# Reshaping a nanobody against a Pseudomonadota coil-containing protein

The target, a coil-containing protein from Pseudomonadota: MDERLQKQRAVTEKLILEAASKIEGSTGFTEHKEFIVRNELGLALDALADYGKHCEVNADYWHLLKKAAEVMGLKEQVKEFRRKRQLARASAIQPGIQPDEPASGGSAG

The starting nanobody: DVQLVESGGGLVQPGGSLRLSCAASESTFSDYNRAWYRQGPGEQRELVAVIRSSGSTYYADSVKGRFTISRDNAKNMVYLLMSNLRPEDTAVYYCNRLFFGPWGQGTQVTVSS

The site is mostly helical. On the target, Phe35, Leu43 and Ala47 offer nonpolar surface beside the acidic Asp46 and Asp50, followed by Tyr51, Lys53 and His54. Loop residue Phe29 and nearby Glu31 form one flank. The binder's CDR1 lies against the stretch from Asp46 to His54, CDR2 meets Leu43 and Asp46, and CDR3 reaches across toward Phe29. Its framework Leu47 rests on the target's Phe35 and Leu43.

All structures and binding changes here come from a computer model assessing predicted interfaces, and none is measured. Numbering is sequential along each chain, with no antibody scheme. Each trial alters the best design so far, which we call the template.

## Trial 1: Leu98Pro/Phe100Leu

Both changes fall in CDR3. Leu98 lies against the target's Phe35, Asp46 and Ala47, with its backbone hydrogen-bonded to Asp50, while Phe100 covers Gly28, Phe29 and Glu31. Applied to this binder, the pair is predicted to be highly detrimental to binding.

No reliable pose emerges. Proline lacks an amide hydrogen and restricts the backbone, so it may disrupt the loop, but we cannot separate its effect from that of Phe100Leu.

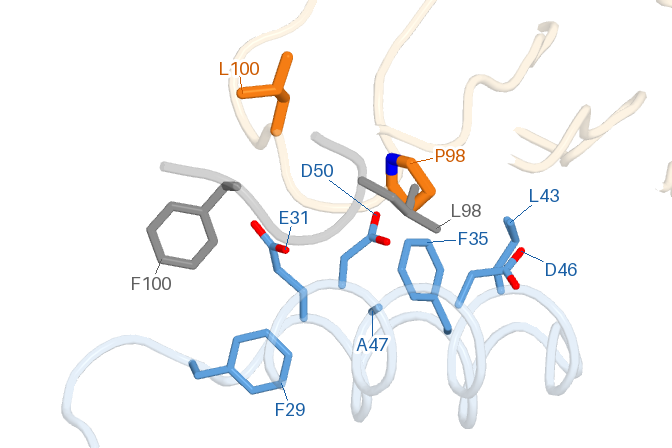
Leu98Pro/Phe100Leu near the target's Phe29, Phe35 and Asp50, with old side chains in gray, new ones in orange and target residues in blue. Throughout, dashed lines are the polar contacts of just the one model drawn; the text goes by what most predictions agree on, which may be fewer bonds.

## Trial 2: Tyr58Arg

Tyr58, in CDR2, rests against the target's Leu43. Carrying Tyr58Arg, the modelled complex appears less stable than the template.

The model cannot place this variant with confidence. A flexible, charged side chain is plausibly a poorer cover for leucine than an aromatic ring.

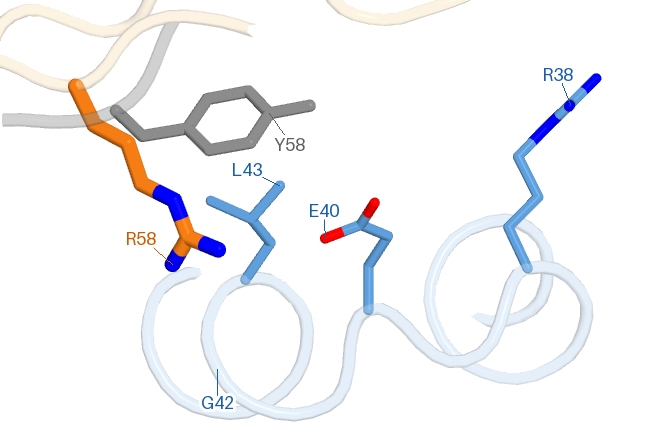
Tyr58Arg with the target's Arg38, Glu40 and Leu43.

## Trial 3: Asn33Lys

Asn33, in CDR1, hydrogen-bonds to the backbone of the target's Asp46. It also sits against Asp50, bonding to it through both side chain and backbone. Against the template, Asn33Lys likely loses on binding, and by a wide margin.

There is no trustworthy pose to inspect. Lysine might seem a natural partner for the aspartates, but it is probably too long to reproduce the close bonding of a short amide.

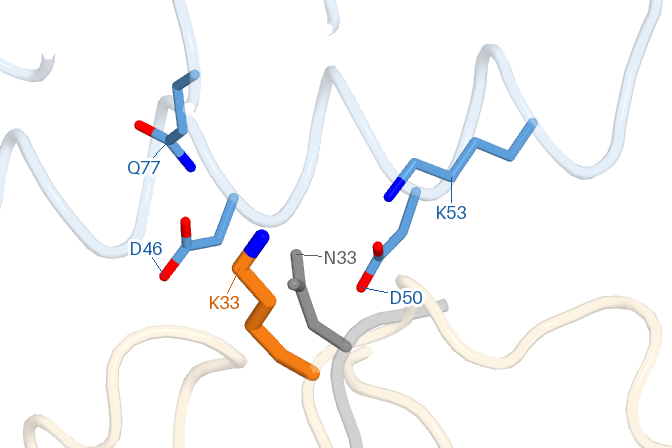
Asn33Lys with the target's Asp46, Asp50 and Lys53.

## Trial 4: Thr28His/Tyr32Ala/Asn33Tyr

In CDR1, Thr28 has no persistent contact with the target. Tyr32 lies along the target's Asp50, Lys53 and His54, hydrogen-bonding to the backbone of the last two, and Asn33 links Asp46 and Asp50. This variant is predicted to bind far less tightly than the template.

Its placement is uncertain. Removing the ring at 32 and adding bulk at 33 could each do damage, and the trial cannot apportion blame among the three changes.

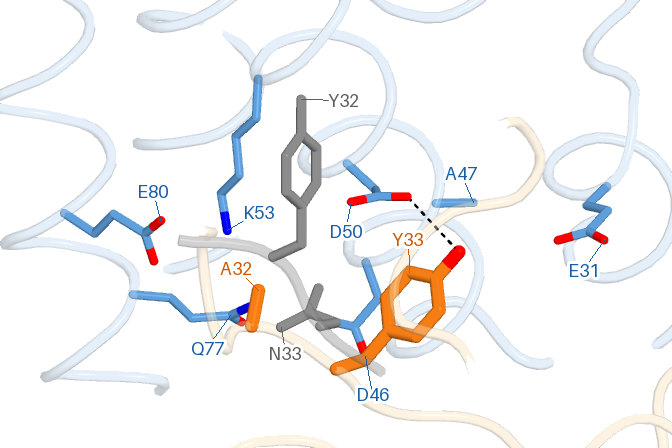
Asn33Tyr and Tyr32Ala with the target's Asp46, Asp50 and Lys53.

## Trial 5: Asn33Arg

Here arginine alone replaces Asn33, the binder's link to the target's Asp46 and Asp50. Predicted binding after Asn33Arg is, tentatively, much reduced.

Again the model finds no convincing pose. Taken with lysine, this suggests that complementary charge cannot make up for the wrong size and hydrogen-bond geometry.

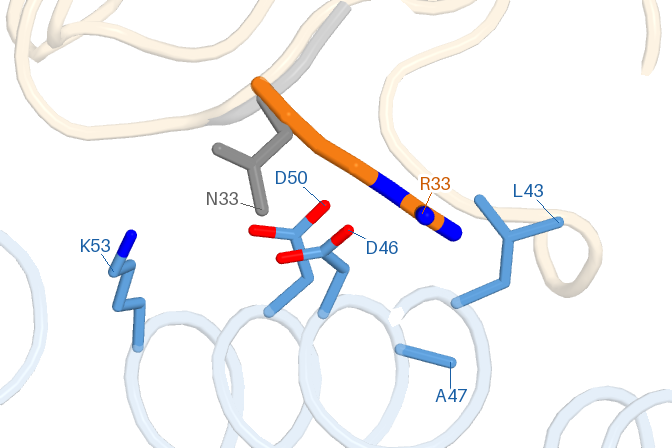
Asn33Arg, laid onto the earlier design's pose, with the target's Asp46, Ala47 and Asp50.

## Trial 6: Phe100Val

Phe100 in CDR3 spreads over the target's Gly28, Phe29 and Glu31. Our model estimates that Phe100Val leaves binding essentially unchanged, so the template stays.

Valine touches only Glu31, while the binder's Phe99 picks up a contact with the target's Cys55. The ring at 100 seems dispensable, which hints that proline was the greater problem in trial 1.

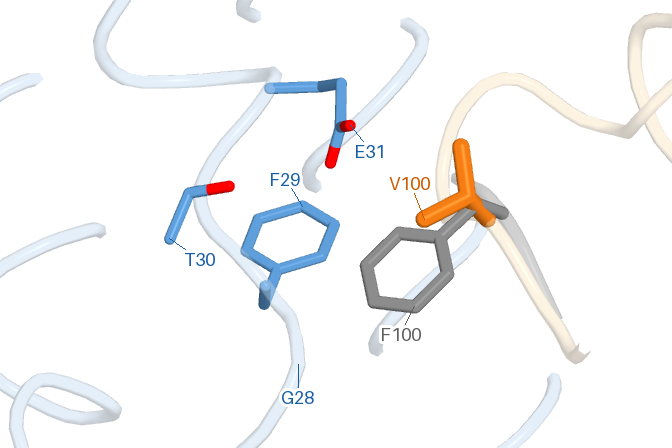
Phe100Val with the target's Gly28, Phe29 and Glu31.

## Trial 7: Tyr32Phe

This change removes the hydroxyl from Tyr32, which lies along the target's Asp50, Lys53 and His54 and bonds to the backbone of the latter two. Tyr32Phe is predicted to benefit binding, and the variant becomes the template.

Phenylalanine keeps the packing and gives up the hydrogen bonds. Those bonds may barely repay the cost of stripping water from the hydroxyl, though the contacts alone do not explain the gain.

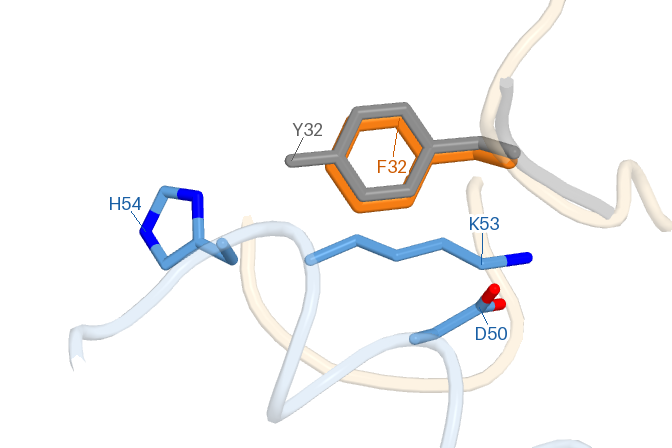
Tyr32Phe with the target's Asp50, Lys53 and His54.

## Trial 8: Tyr58Asn

A small amide replaces the CDR2 ring that rests on the target's Leu43. With Tyr58Asn, the predicted complex looks less stable than the template.

Asn58 still reaches Leu43, but the binder's Asn33 loses its bond to the backbone of the target's Asp46. Like arginine, asparagine is polar and lacks a ring, so a broad nonpolar face at 58 may help seat the binder.

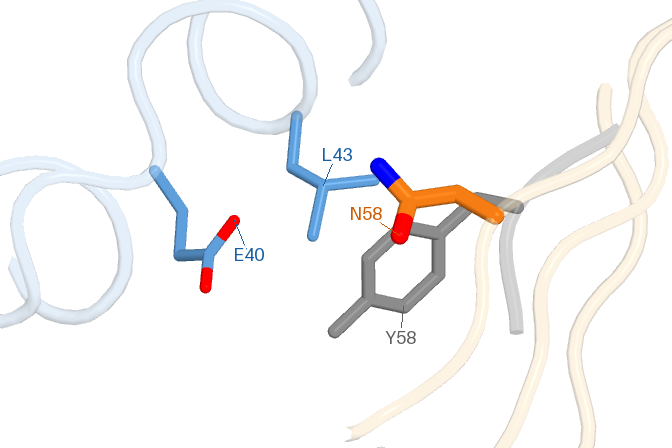
Tyr58Asn with the target's Glu40 and Leu43.

## Trial 9: Ser53Val/Tyr58Trp/Phe100Arg

In CDR2, Ser53 just grazes the target's Lys53 and Glu80, and Tyr58 rests on Leu43. In CDR3, Phe100 now only brushes Phe29 and Glu31. Against the template, this combination likely wins on binding, and all three changes are carried forward.

Trp58 keeps the Leu43 contact and extends to the target's Glu40, forming a hydrogen bond. Arg100 lies against Glu31, with a salt bridge and a backbone hydrogen bond, while Val53 remains marginal. The binder's Leu47 leaves Leu43, and Leu98 loses its backbone bond to Asp50. The larger ring and the charge pair are both plausible contributors, but neither is isolated here.

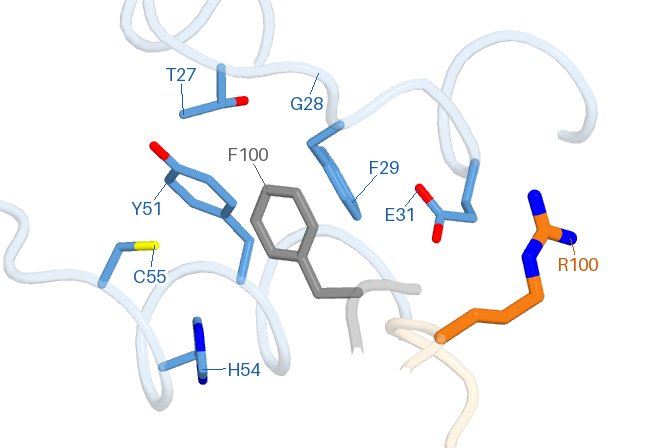
Phe100Arg with the target's Phe29, Glu31 and Tyr51.

## Trial 10: Phe99Leu

Phe99 in CDR3 sits among the target's Phe29, Asp50, Tyr51 and His54. The Phe99Leu variant is predicted to bind more tightly than the template, and replaces it.

Leucine keeps these contacts except Phe29. The binder's Leu47 returns to Leu43 and Leu98 regains its bond to Asp50, although Arg100 loses its salt bridge and backbone bond to Glu31. A smaller hydrophobic residue may let CDR3 settle more comfortably against the helix.

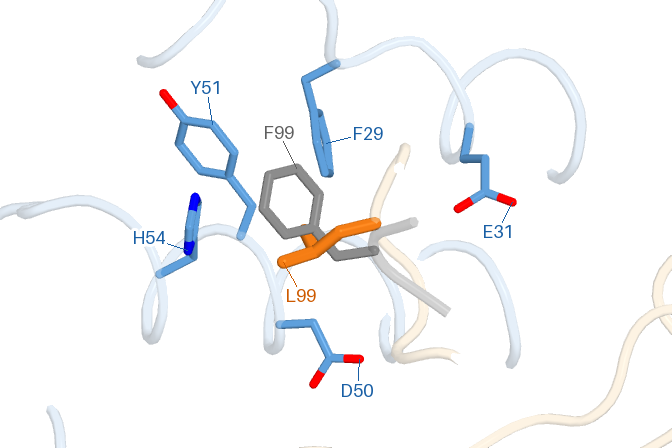
Phe99Leu with the target's Phe29, Asp50, Tyr51 and His54.

## Trial 11: Phe32Leu/Leu99Asn

Phe32 lies along the target's Asp50, Lys53 and His54, and Leu99 meets Asp50, Tyr51 and His54. Predicted binding after Phe32Leu/Leu99Asn is, tentatively, reduced.

Leu32 no longer reaches Lys53. Asn99 trades the leucine's partners for Phe29 and Ala47, bonding to the Ala47 backbone. Arg100 recovers its salt bridge, but the contacts of Leu47 and Leu98 restored in trial 10 disappear. Poorer nonpolar coverage of the helix is a likely cause, and either change could be responsible.

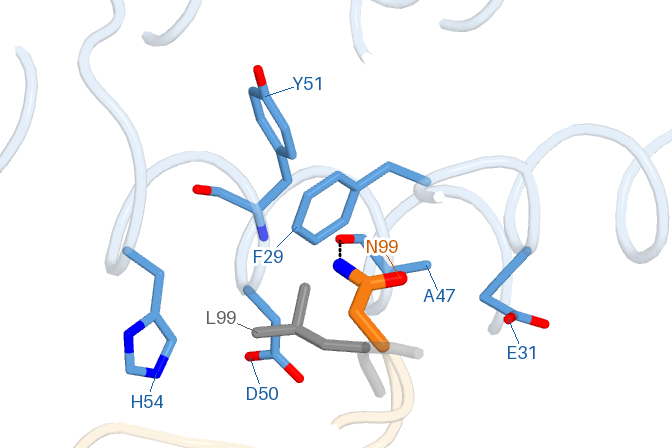
Leu99Asn with the target's Phe29, Ala47, Tyr51 and His54.

## Trial 12: Phe32Tyr

This puts the hydroxyl back on the CDR1 ring that covers the target's Asp50, Lys53 and His54. The model estimates that Phe32Tyr makes little difference to binding, and the template keeps phenylalanine.

The hydrogen bonds to the Lys53 and His54 backbone return without evident reward. Phenylalanine's edge in trial 7 may therefore depend on the surrounding sequence, but in neither setting does the hydroxyl appear to help.

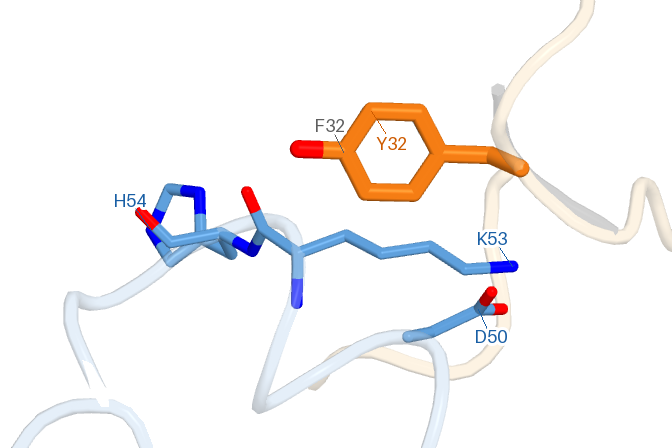
Phe32Tyr with the target's Asp50, Lys53 and His54.

## Trial 13: Arg52His

Arg52 in CDR2 lies against the target's Asp46 and forms a salt bridge with it. Applied to the template, Arg52His is predicted to harm binding severely.

The variant has no dependable pose. Histidine is shorter and mostly uncharged at neutral pH, so it probably cannot maintain the salt bridge.

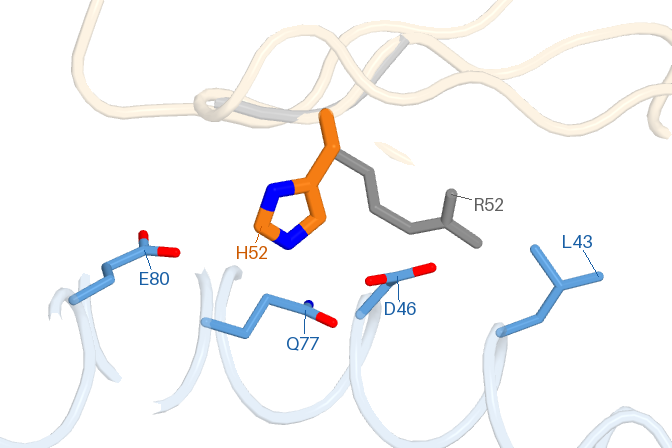
Arg52His, laid onto the earlier design's pose, with the target's Leu43, Asp46 and Glu80.

## Trial 14: Arg100Glu

In the current template, Arg100 rests against the target's Glu31 without a salt bridge. Carrying Arg100Glu, the modelled complex appears far less stable.

Glu100 only skims the target from Gly28 to Glu31. Since uncharged phenylalanine and valine were both accommodated earlier, repulsion from Glu31 probably matters more than the loss of arginine itself.

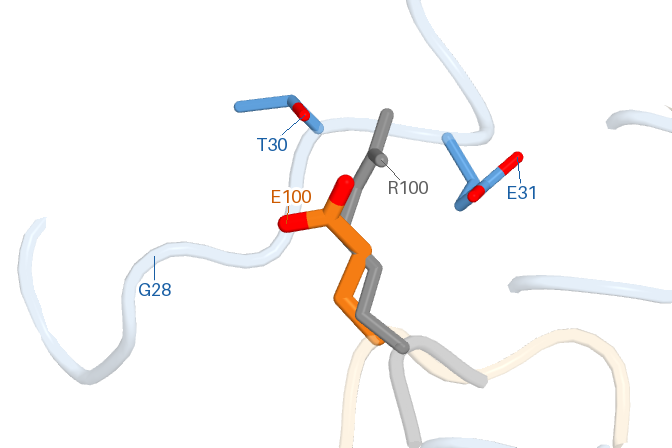
Arg100Glu with the target's Gly28, Thr30 and Glu31.

## Trial 15: Asn33Met

Methionine replaces the CDR1 amide that bonds to the target's Asp46 and Asp50. Against the template, Asn33Met likely loses heavily on binding.

Met33 touches both aspartates but makes no hydrogen bonds, and the binder shifts. Its Phe32, Leu47 and Arg52 lose their packing against Asp50, Leu43 and Asp46, respectively, while its Val50 and Leu99 find the target's Leu43 and Leu48. Every longer replacement tried at 33, charged or not, fares badly, suggesting that asparagine's compact bonding holds the interface in register.

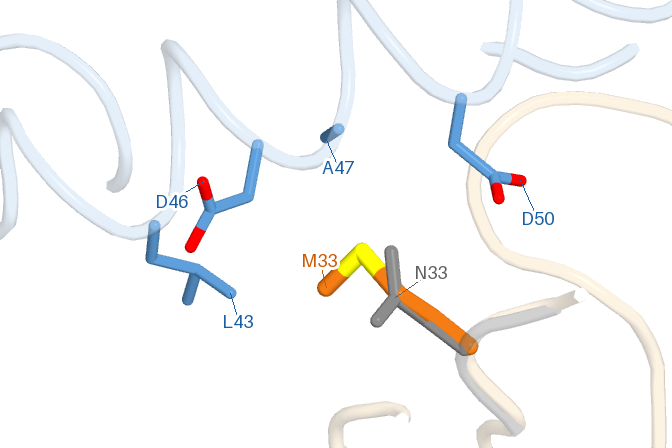
Asn33Met, with the old binder laid onto the new pose, beside the target's Leu43, Asp46 and Asp50.

## Trial 16: Asp31Glu/Leu98Ile

The binder's Asp31, in CDR1, makes a backbone hydrogen bond to the target's Lys53 and, in this template, a salt bridge with Lys84. Leu98 lies on Asp46 and Ala47, its backbone bonded to Asp50. This variant is predicted to bind more tightly than the template, and both changes are kept.

The new glutamate retains the Lys53 bond but not the salt bridge, and Ile98 retains the packing but not the Asp50 bond. The gains appear at Arg100, which recovers its backbone bond to the target's Glu31 and forms salt bridges with the target's Glu31 and Glu34. Isoleucine's branching may reposition CDR3, although neither change was tested alone.

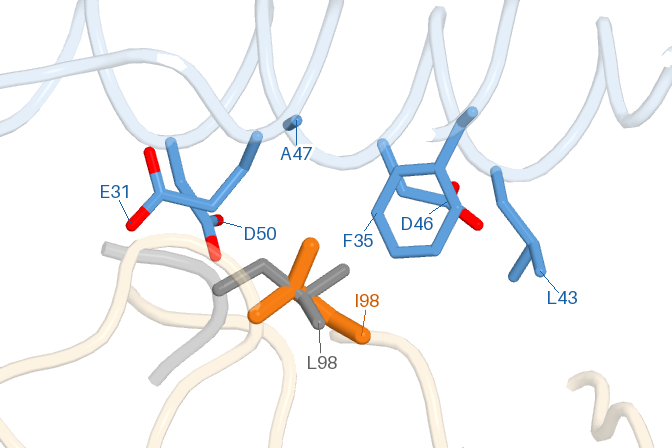
Leu98Ile with the target's Phe35, Asp46, Ala47 and Asp50.

## What the target wants

The best design overall comes from trial 16: DVQLVESGGGLVQPGGSLRLSCAASESTFSEFNRAWYRQGPGEQRELVAVIRVSGSTWYADSVKGRFTISRDNAKNMVYLLMSNLRPEDTAVYYCNRILRGPWGQGTQVTVSS

It carries Asp31Glu/Tyr32Phe/Ser53Val/Tyr58Trp/Leu98Ile/Phe99Leu/Phe100Arg and is predicted to bind far better than the starting nanobody, with a confidently modelled interface.

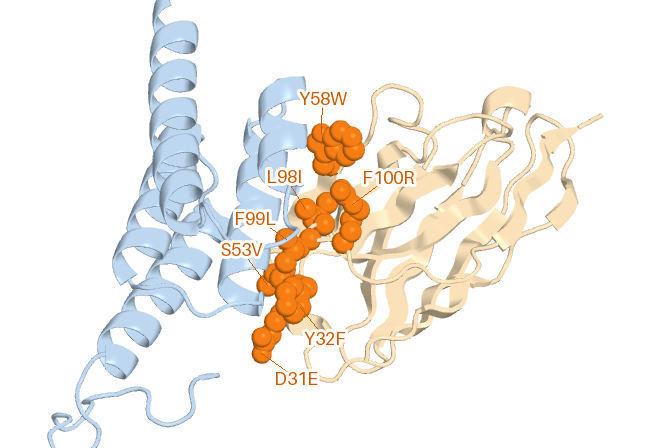
The whole final complex, with the target in pale blue, the binder in pale orange and side chains that differ from the start as orange spheres.

The predictions favor a precise polar core, with the binder's Asn33 bonded to the target's Asp46 and Asp50, and Arg52 paired with Asp46. Around it they favor nonpolar cover: an aromatic ring at 32 along Lys53 and His54, another at 58 over Leu43, and leucine rather than phenylalanine at 99 against Tyr51 and His54. Isoleucine or leucine at 98 covers Ala47, and framework Leu47, never varied, covers Phe35 and Leu43.

At the edge, position 100 tolerates uncharged residues, while arginine there can engage the target's Glu31 and Glu34. The binder's Glu31, Val53, Trp58, Ile98 and Arg100 all arrived in combinations, so their individual worth is uncertain.

The predictions argue against longer side chains at 33, histidine at 52, arginine or asparagine at 58, an acid at 100 and, less directly, proline at 98. On this surface, fit appears to count for more than simply adding a hydrogen bond or a positive charge.